Student: What is the target?

Tutor: It is the effector-binding domain of a transcriptional regulator from Bacteroidales. The site spans helices, strands and an acidic loop, mixing hydrophobic patches with negative charges.

Student: Here is the target sequence: MAKVTDIMLLQQPEQMAIIVERCADMNSLGQHIGEGFMRIGTYLKEMNELPSDIPFVEYPAYEEMTTDKIQMVIGFYTANPLPDKGDMRSIIIPSRKVVVCLHKGSYDELANLYNEMAAWIKIKGYEPTGTSVEHYYTGPEVPEKEHVTRVVMPLK

And the starting binder, a nanobody: QVQLQESGGGLVQPGGSLRLSCAASGRTLSTFDVSWFRQAPGKEREFVAVARAIGGKTFYADSVQGRFTVSRDDAKNTVYLQMNSLKPEDTAVYYCAIWRGPPAAGGETYWGQGTQVTVSA

In silico complex, binder last:
């Protein structure tokens, strides 16, 4: 069983983040994410800042994406606002109600969790925004079956 | 470790139909987006259709919308592309590809070897 937690309803507090936006396709998605994390990580070091949570990728309309048009917001949470730099922007994510679940397993299996969370939201009578946010506890050095991913789906 | 085998290509007259199959071994397809691409001589490979694992939706290139239908049979670990009302401009090598699909960081794309579709009088 790939779920580590139940599917949970939480009130996520206001958070600050440093982000970069990208549009990718199937062949370039991983490169954009890796480069985005590296660029932001370098910027945080330059600013003598540490991220306040693990790195994330937000997908604003995850059900509507195709293999050649994948919009992403690549980011790290921060404790303080930072100056914008080029295409990296400091933003405030407002407090919001979210549905959360932790997944242990290969990224290949995340589709099962996504479909289960979407069904849960519908059965409980909530309305999703269409956004998903993946938070990566583990990097590529970890065996596939040992990846830990937090999936967050904001509600209206 | 994943192998994809396309079949069902061939020569067909304009207005005819073909059904392409993409059978997978080594991994189950149920959690992957499965896409069809095509490449005509002298052109770049172009997107044709996708069957999403998340949400179960299908999407099509404008040029094939209404004529082509992608479907999956997860029990047989196979994806199909039903091609109707074929035109000479549909002539191409057709490839299936799988990947974990958005969202999600990382993961490999696996490609089949392709199957030729030729539409001519």
């Amino acid at each position: 069983m790939a779920k580590v937690t139940d599917i949970m309803l939480l009130q996520q507090p206001e958070q600050m983040a440093i982000i970069v936006e990208r549009c990718a396709d199937m062949n370039s998605l991983g490169q954009h994410i890796g480069e985005g994390f590296m660029r932001i990580g370098t910027y945080l070091k330059e600013m003598n800042e540490l991220p306040s949570d693990i790195p994330f990728v937000e997908y604003p309309a995850y059900e509507e994406m195709t293999t050649d048009k994948i919009q992403m917001v690549i980011g790290f949470y921060t404790a303080n606002p930072l100056p914008d730099k080029g295409d990296m922007r400091s933003i405030i994510i407002p407090s919001r109600k979210v549905v959360v679940c932790l997944h242990k397993g290969s990224y290949d299996e995340l589709a099962n969790l996504y479909n289960e969370m979407a069904a849960w939201i519908k059965i409980k009578g909530y309305e999703p925004t269409g956004t998903s946010v993946e938070h990566y506890y583990t990097g590529p050095e970890v065996p596939e079956k040992e990846h830990v991913t937090r999936v967050v789906m904001p509600l209206k | 470790q994943v192998q994809l085998q396309e079949s069902g290509g061939g020569l067909v007259q304009p207005g005819g139909s073909l059904r392409l199959s993409c059978a997978a071994s080594g991994r189950t397809l149920s959690t992957f987006d499965v896409s069809w691409f095509r490449q005509a001589p002298g052109k770049e490979r172009e997107f044709v259709a996708v069957a999403r694992a998340i949400g179960g939706k299908t999407f099509y290139a404008d040029s094939v919308q209404g004529r082509f239908t992608v479907s999956r049979d997860d029990a047989k670990n196979t994806v199909y592309l039903q091609m109707n009302s074929l035109k000479p401009e549909d002539t191409a090598v057709y490839y299936c590809a799988i990947w974990r699909g958005p969202p999600a960081a990382g993961g490999e794309t696996y490609w089949g070897q392709g199957t030729q579709v030729t539409v001519s009088a």

Tutor: We number sequentially along each chain, without an antibody scheme, and compare each variant with the parent, the best design so far. All structures and binding outcomes here are computed predictions, not measurements.

Student: Would I regret ordering arginine 27 to histidine, arginine 52 to serine and proline 103 to phenylalanine together?

Tutor: Probably; predicted binding gets far worse. In the parent, CDR1's Arg27 forms salt bridges with target Asp108 and Glu144, CDR2's Arg52 hydrogen-bonds to the backbone of target Tyr62 and Met65, and CDR3's Pro103 rests against target Glu134. The variant has no reliable pose, and blame can't be divided.

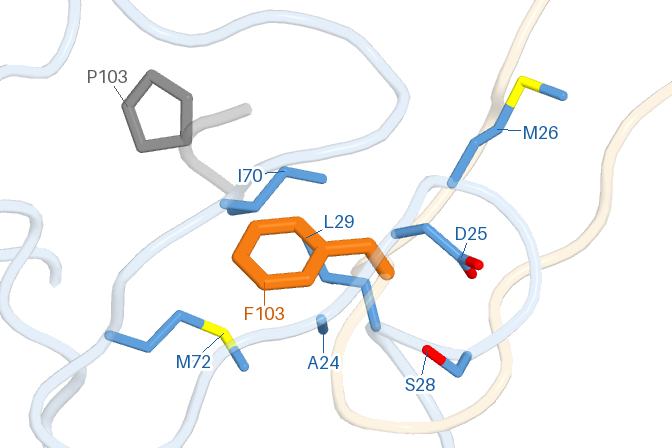
Proline 103 to phenylalanine on the parent's pose near target Met26, Leu29 and Ile70, with the old side chain gray, the new orange and target residues blue. Each close-up shows one of several predicted models, with close polar atoms joined by dashes; the text counts only contacts that most of the models share.

Student: What's the verdict on proline 103 to tryptophan alone?

Tutor: Unfavorable: weaker predicted binding. The placement becomes uncertain. Perhaps the large ring doesn't fit beside target Glu134, or CDR3 needs proline's rigidity.

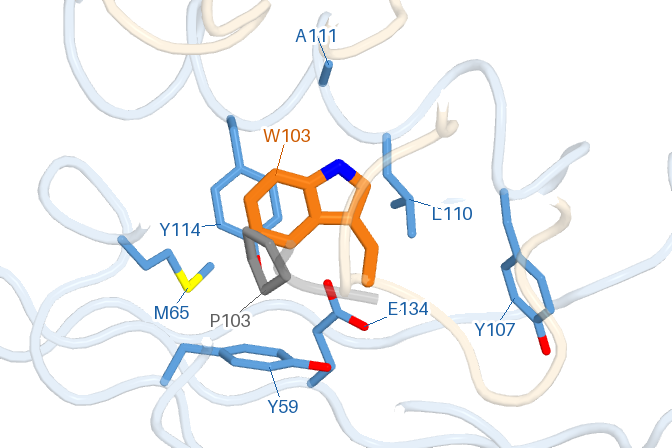
Proline 103 to tryptophan, with target Tyr59, Tyr114 and Glu134.

Student: Is the binder worse after glycine 55 to leucine?

Tutor: No, it is predicted to bind about the same. This CDR2 position keeps its backbone hydrogen bond to target Asn115, and leucine adds contact with target Glu63. Binder Lys57 gains a salt bridge to Glu63, while binder Arg100 leaves target Tyr107. The parent stays.

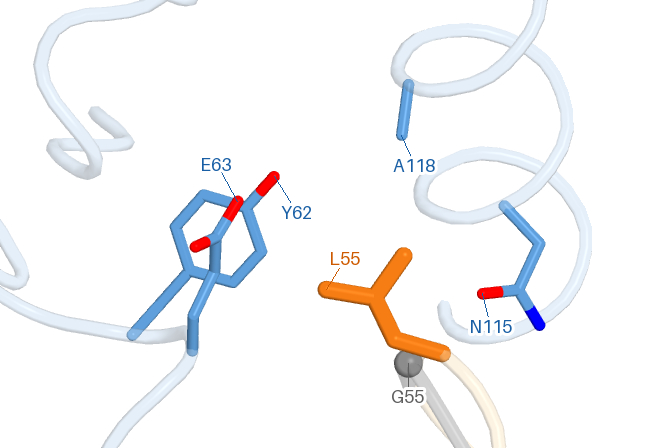
Glycine 55 to leucine, with target Glu63 and Asn115.

Student: Would arginine 52 to tyrosine be worth keeping?

Tutor: No, predicted binding declines, with no convincing pose. Arginine's long side chain offers several hydrogen-bond donors to backbone carbonyls, and tyrosine probably cannot reproduce that hold on target Tyr62 and Met65.

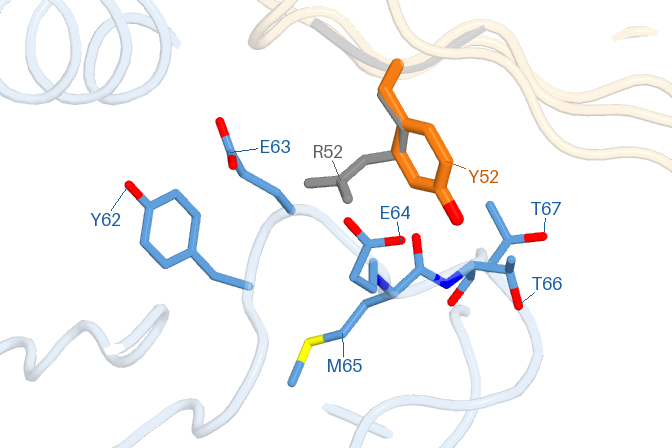
Arginine 52 to tyrosine on the parent's pose, with target Tyr62 through Thr67.

Student: Is binding diminished with phenylalanine 32 to asparagine, phenylalanine 59 to valine and alanine 104 to tyrosine?

Tutor: Yes, the prediction has it diminished. In the parent, CDR1's Phe32 lies against target Asp108, CDR2's Phe59 covers target Glu64 and Thr66, and CDR3's Ala104 only grazes the target. Lost aromatic packing or added bulk could explain it, but there is no dependable pose to inspect.

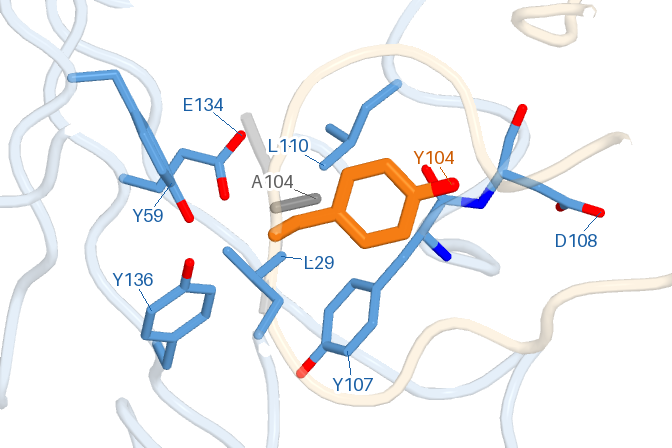
Alanine 104 to tyrosine, with target Tyr59, Glu134 and Tyr136.

Student: Do arginine 52 to methionine, arginine 100 to glycine and alanine 105 to phenylalanine bring stronger binding?

Tutor: No, modelled binding weakens greatly, and the pose is unresolved. Methionine lacks Arg52's donors. In CDR3, glycine removes the side chain that met target Tyr107 and Asp108, and phenylalanine may crowd target Ile33, which alanine touched. Any could contribute.

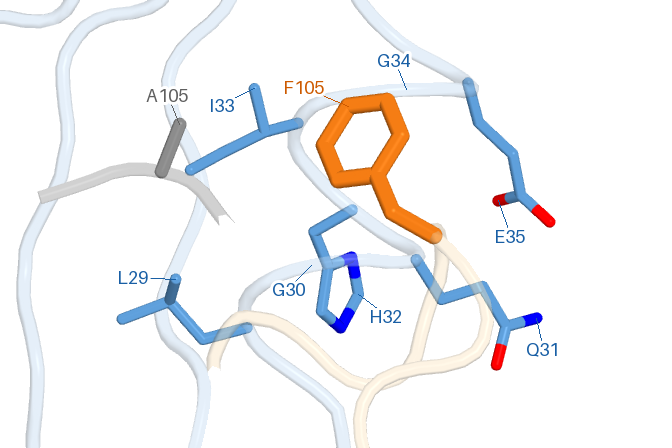
Alanine 105 to phenylalanine on the parent's pose, with target Leu29, Gly30 and Ile33.

Student: Would I regret arginine 27 to isoleucine, lysine 57 to arginine and arginine 100 to histidine?

Tutor: Not really; predicted binding is essentially unchanged. Ile27 gives up both salt bridges, suggesting they are dispensable here. Arg57 preserves lysine's pairing with target Glu64, and His100 still sits against target Tyr107 and Asp108. The backbone of binder Ala104 gains a hydrogen bond to target Tyr136. These edits aren't carried forward.

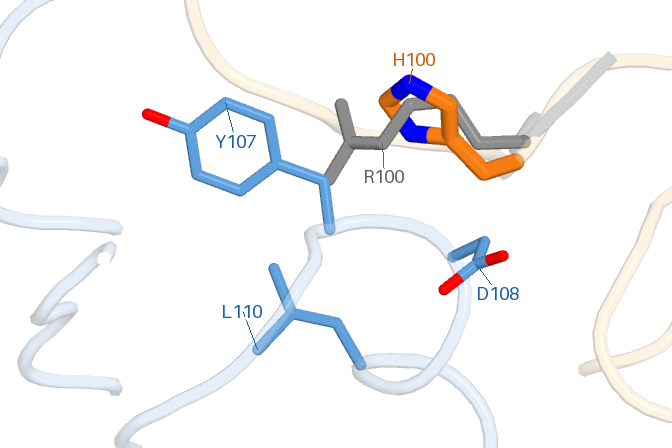
Arginine 100 to histidine, with target Tyr107 and Asp108.

Student: What's the verdict on arginine 52 to alanine, isoleucine 54 to valine and arginine 100 to glutamine?

Tutor: Very unfavorable: much weaker predicted binding, without a trustworthy pose. Arg52's hydrogen bonds are again removed, and Arg100's charge goes too. Valine also shortens the CDR2 side chain that nestled among target Tyr62, Ala111 and Tyr114. Their separate costs are unknown.

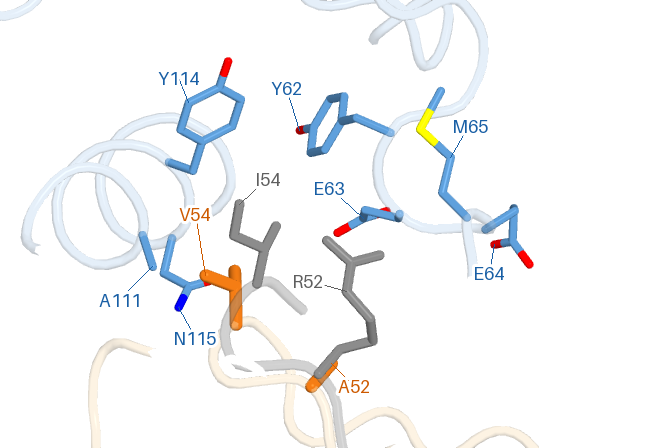
Isoleucine 54 to valine and arginine 52 to alanine on the parent's pose, with target Tyr62, Met65 and Tyr114.

Student: Is the binder worse after phenylalanine 32 to alanine?

Tutor: No, computed binding is about the same. Position 32 loses touch with target Asp108, while binder Arg27 packs there and releases target Glu144. Binder Thr31 and Arg100 also shed contacts. The ring appears inessential.

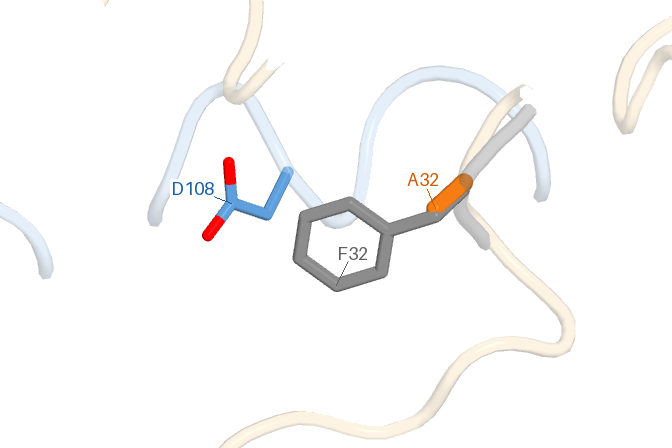
Phenylalanine 32 to alanine, with target Asp108.

Student: Would phenylalanine 32 to tyrosine be worth adopting?

Tutor: Not especially; predicted binding barely changes. Tyrosine keeps the packing and adds a hydrogen bond to target Asp108, which also gains a salt bridge from binder Arg100. But contacts with target Glu109, Glu134 and Glu144 lapse, possibly cancelling the gain. We still have the starting design as parent.

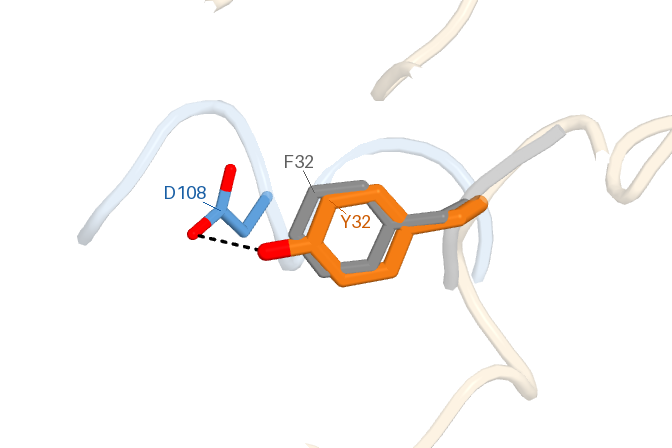
Phenylalanine 32 to tyrosine, with target Asp108.

Student: Is binding diminished with phenylalanine 32 to lysine, proline 103 to methionine and alanine 104 to isoleucine?

Tutor: Yes, it is expected to be weaker, and no clear pose emerges. Position 32 has tolerated two substitutions, so I suspect the CDR3 edits near target Glu134, particularly as replacing Pro103 alone hurt earlier. That remains an inference.

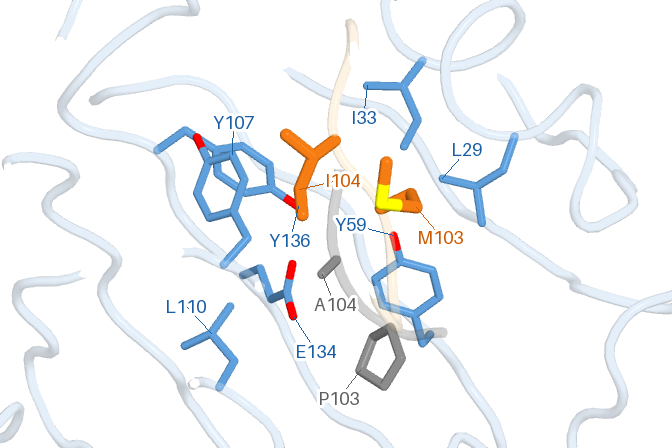
Alanine 104 to isoleucine and proline 103 to methionine on the parent's pose, with target Ile33, Glu134 and Tyr136.

Student: Does alanine 104 to glutamate bring stronger binding?

Tutor: Yes, much stronger predicted binding, and this becomes the parent. Where alanine hardly reached the target, glutamate lies along Ile33, Tyr136 and Pro140, and its backbone hydrogen-bonds to target His147. The wider interface shifts too. Framework residues Phe37 and Phe47 meet target Asp68 and Thr66, and binder Trp99 reaches target Met65, while binder Thr31 and Val50 lose contacts.

Student: Why would an acid suit this site?

Tutor: It forms no salt bridge, so the contacts don't explain any role for the charge. Its flexible stem may supply packing while the tip stays hydrated. Tyrosine and isoleucine came only alongside other edits, so they aren't clean comparisons.

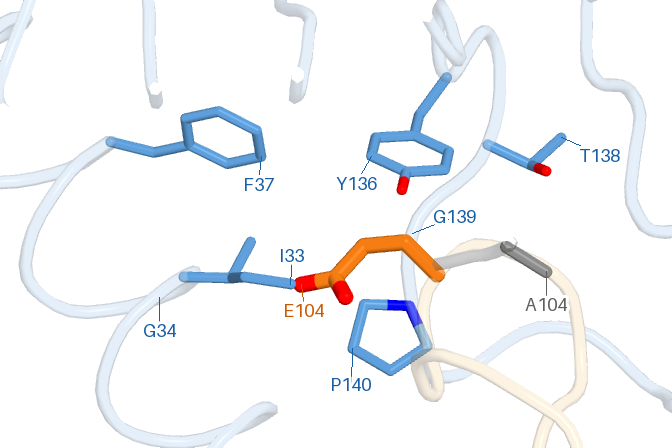
Alanine 104 to glutamate, with the old binder laid onto the new pose near target Ile33, Tyr136 and Pro140.

Student: Would I regret arginine 52 to glycine?

Tutor: Probably; predicted binding gets far worse, with no credible pose. Glycine can replace neither the hydrogen bonds to the backbone of target Tyr62 and Met65 nor the packing against Met65. Every Arg52 replacement has fared poorly, which suggests an anchor.

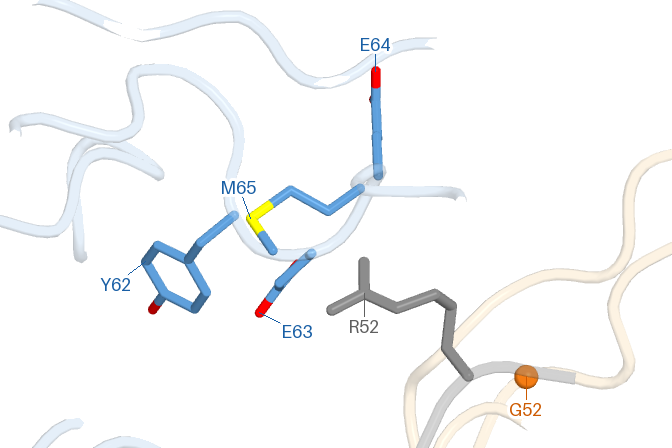
Arginine 52 to glycine, with target Tyr62 through Met65.

Student: What's the verdict on isoleucine 54 to phenylalanine, glycine 55 to leucine and lysine 57 to arginine?

Tutor: Very favorable: much stronger predicted binding, so all three join the parent. Phe54 keeps target Tyr62 and Tyr114, trading Ala111 for Glu63 and Ala118. Leu55 retains the backbone bond to target Asn115 and packs against it and Ala118. Arg57 bridges both target Glu63 and Glu64, where lysine paired only with Glu64, and bonds to Glu63's backbone. Elsewhere, binder Thr31 gains a hydrogen bond to target Asp108, and binder Thr109 loses one to target Met26.

Student: Which edit deserves the credit?

Tutor: None is isolated here. Leu55 and Arg57 appeared earlier in neutral variants, so an aromatic ring among the target's tyrosines is a tempting explanation, but the three may cooperate.

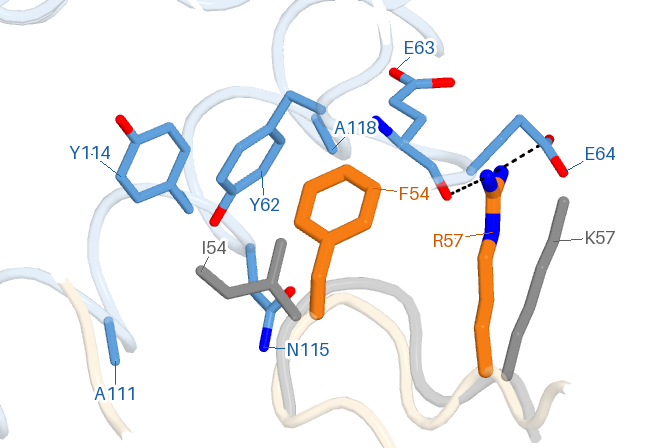
Isoleucine 54 to phenylalanine and lysine 57 to arginine, with target Tyr62, Glu63, Glu64 and Tyr114.

Student: Is the binder worse after phenylalanine 54 to leucine, alanine 97 to asparagine and glycine 106 to leucine?

Tutor: Yes, it is predicted to bind far worse, and its position is uncertain. Leu54 gives up the aromatic ring. In CDR3, Asn97 puts a polar group where alanine met target Met26, and Leu106 adds bulk where glycine skimmed target Tyr107 and His147. Each is a plausible cause.

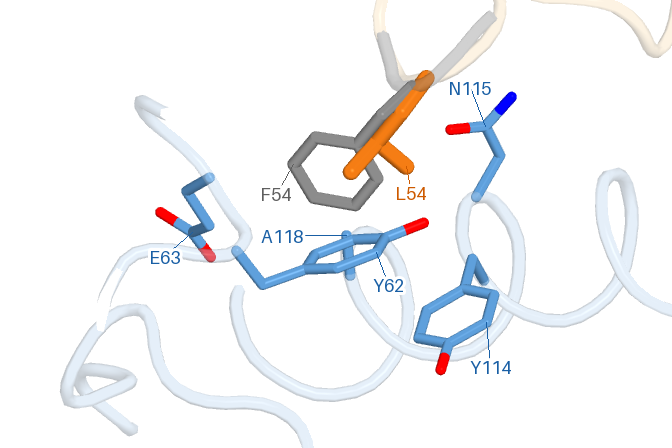
Phenylalanine 54 to leucine on the parent's pose, with target Tyr62, Tyr114 and Ala118.

Student: Would alanine 53 to leucine, tryptophan 99 to valine and arginine 100 to tryptophan be worth keeping?

Tutor: No, predicted binding declines sharply, leaving no reliable pose. CDR3's Trp99 spans target Met26, Leu29, Met65 and Ile70, a patch valine probably cannot fill. Trp100 cannot make arginine's salt bridges to target Asp108 and Glu144, and Leu53 might disturb CDR2's backbone bond to target Asn115. Their effects can't be separated.

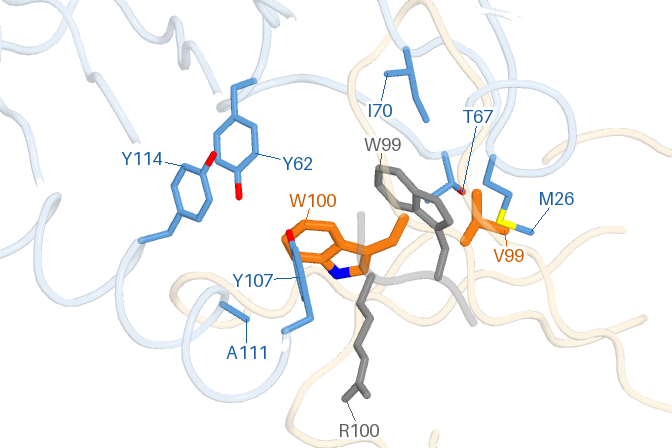
Arginine 100 to tryptophan and tryptophan 99 to valine on the parent's pose, with target Met26, Ile70 and Tyr107.

Student: Which design is best overall?

Tutor: The one carrying Phe54, Leu55, Arg57 and Glu104. It has a confidently modelled interface and far better predicted binding than the start.

Its sequence is: QVQLQESGGGLVQPGGSLRLSCAASGRTLSTFDVSWFRQAPGKEREFVAVARAFLGRTFYADSVQGRFTVSRDDAKNTVYLQMNSLKPEDTAVYYCAIWRGPPEAGGETYWGQGTQVTVSA

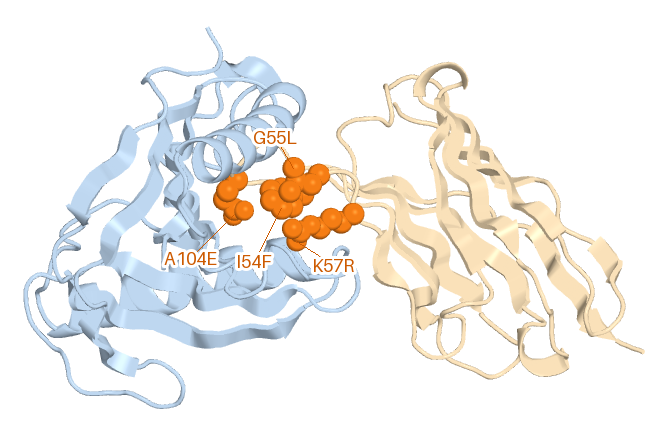
The final complex, with the target pale blue, the binder pale orange and the changed side chains as orange spheres.

Student: So what does this target want from a binder?

Tutor: The predictions favor arginine at binder position 52, holding the backbone of target Tyr62 and Met65, and glutamate at 104, lying along target Ile33, Tyr136 and Pro140. As a set, they favor an aromatic ring at 54 against target Tyr62 and Tyr114, leucine at 55 by target Ala118, and arginine at 57 facing target Glu63 and Glu64. Binder Trp99 appears to supply hydrophobic cover around target Met26, though it was never changed alone. Binder positions 27 and 32 look more forgiving.

They argue against replacing the binder's Arg52 or putting a bulky residue in place of its Pro103. Less certainly, since these edits came in groups, they also discourage shrinking its side chains at 54 and 99 or enlarging those at 105 and 106.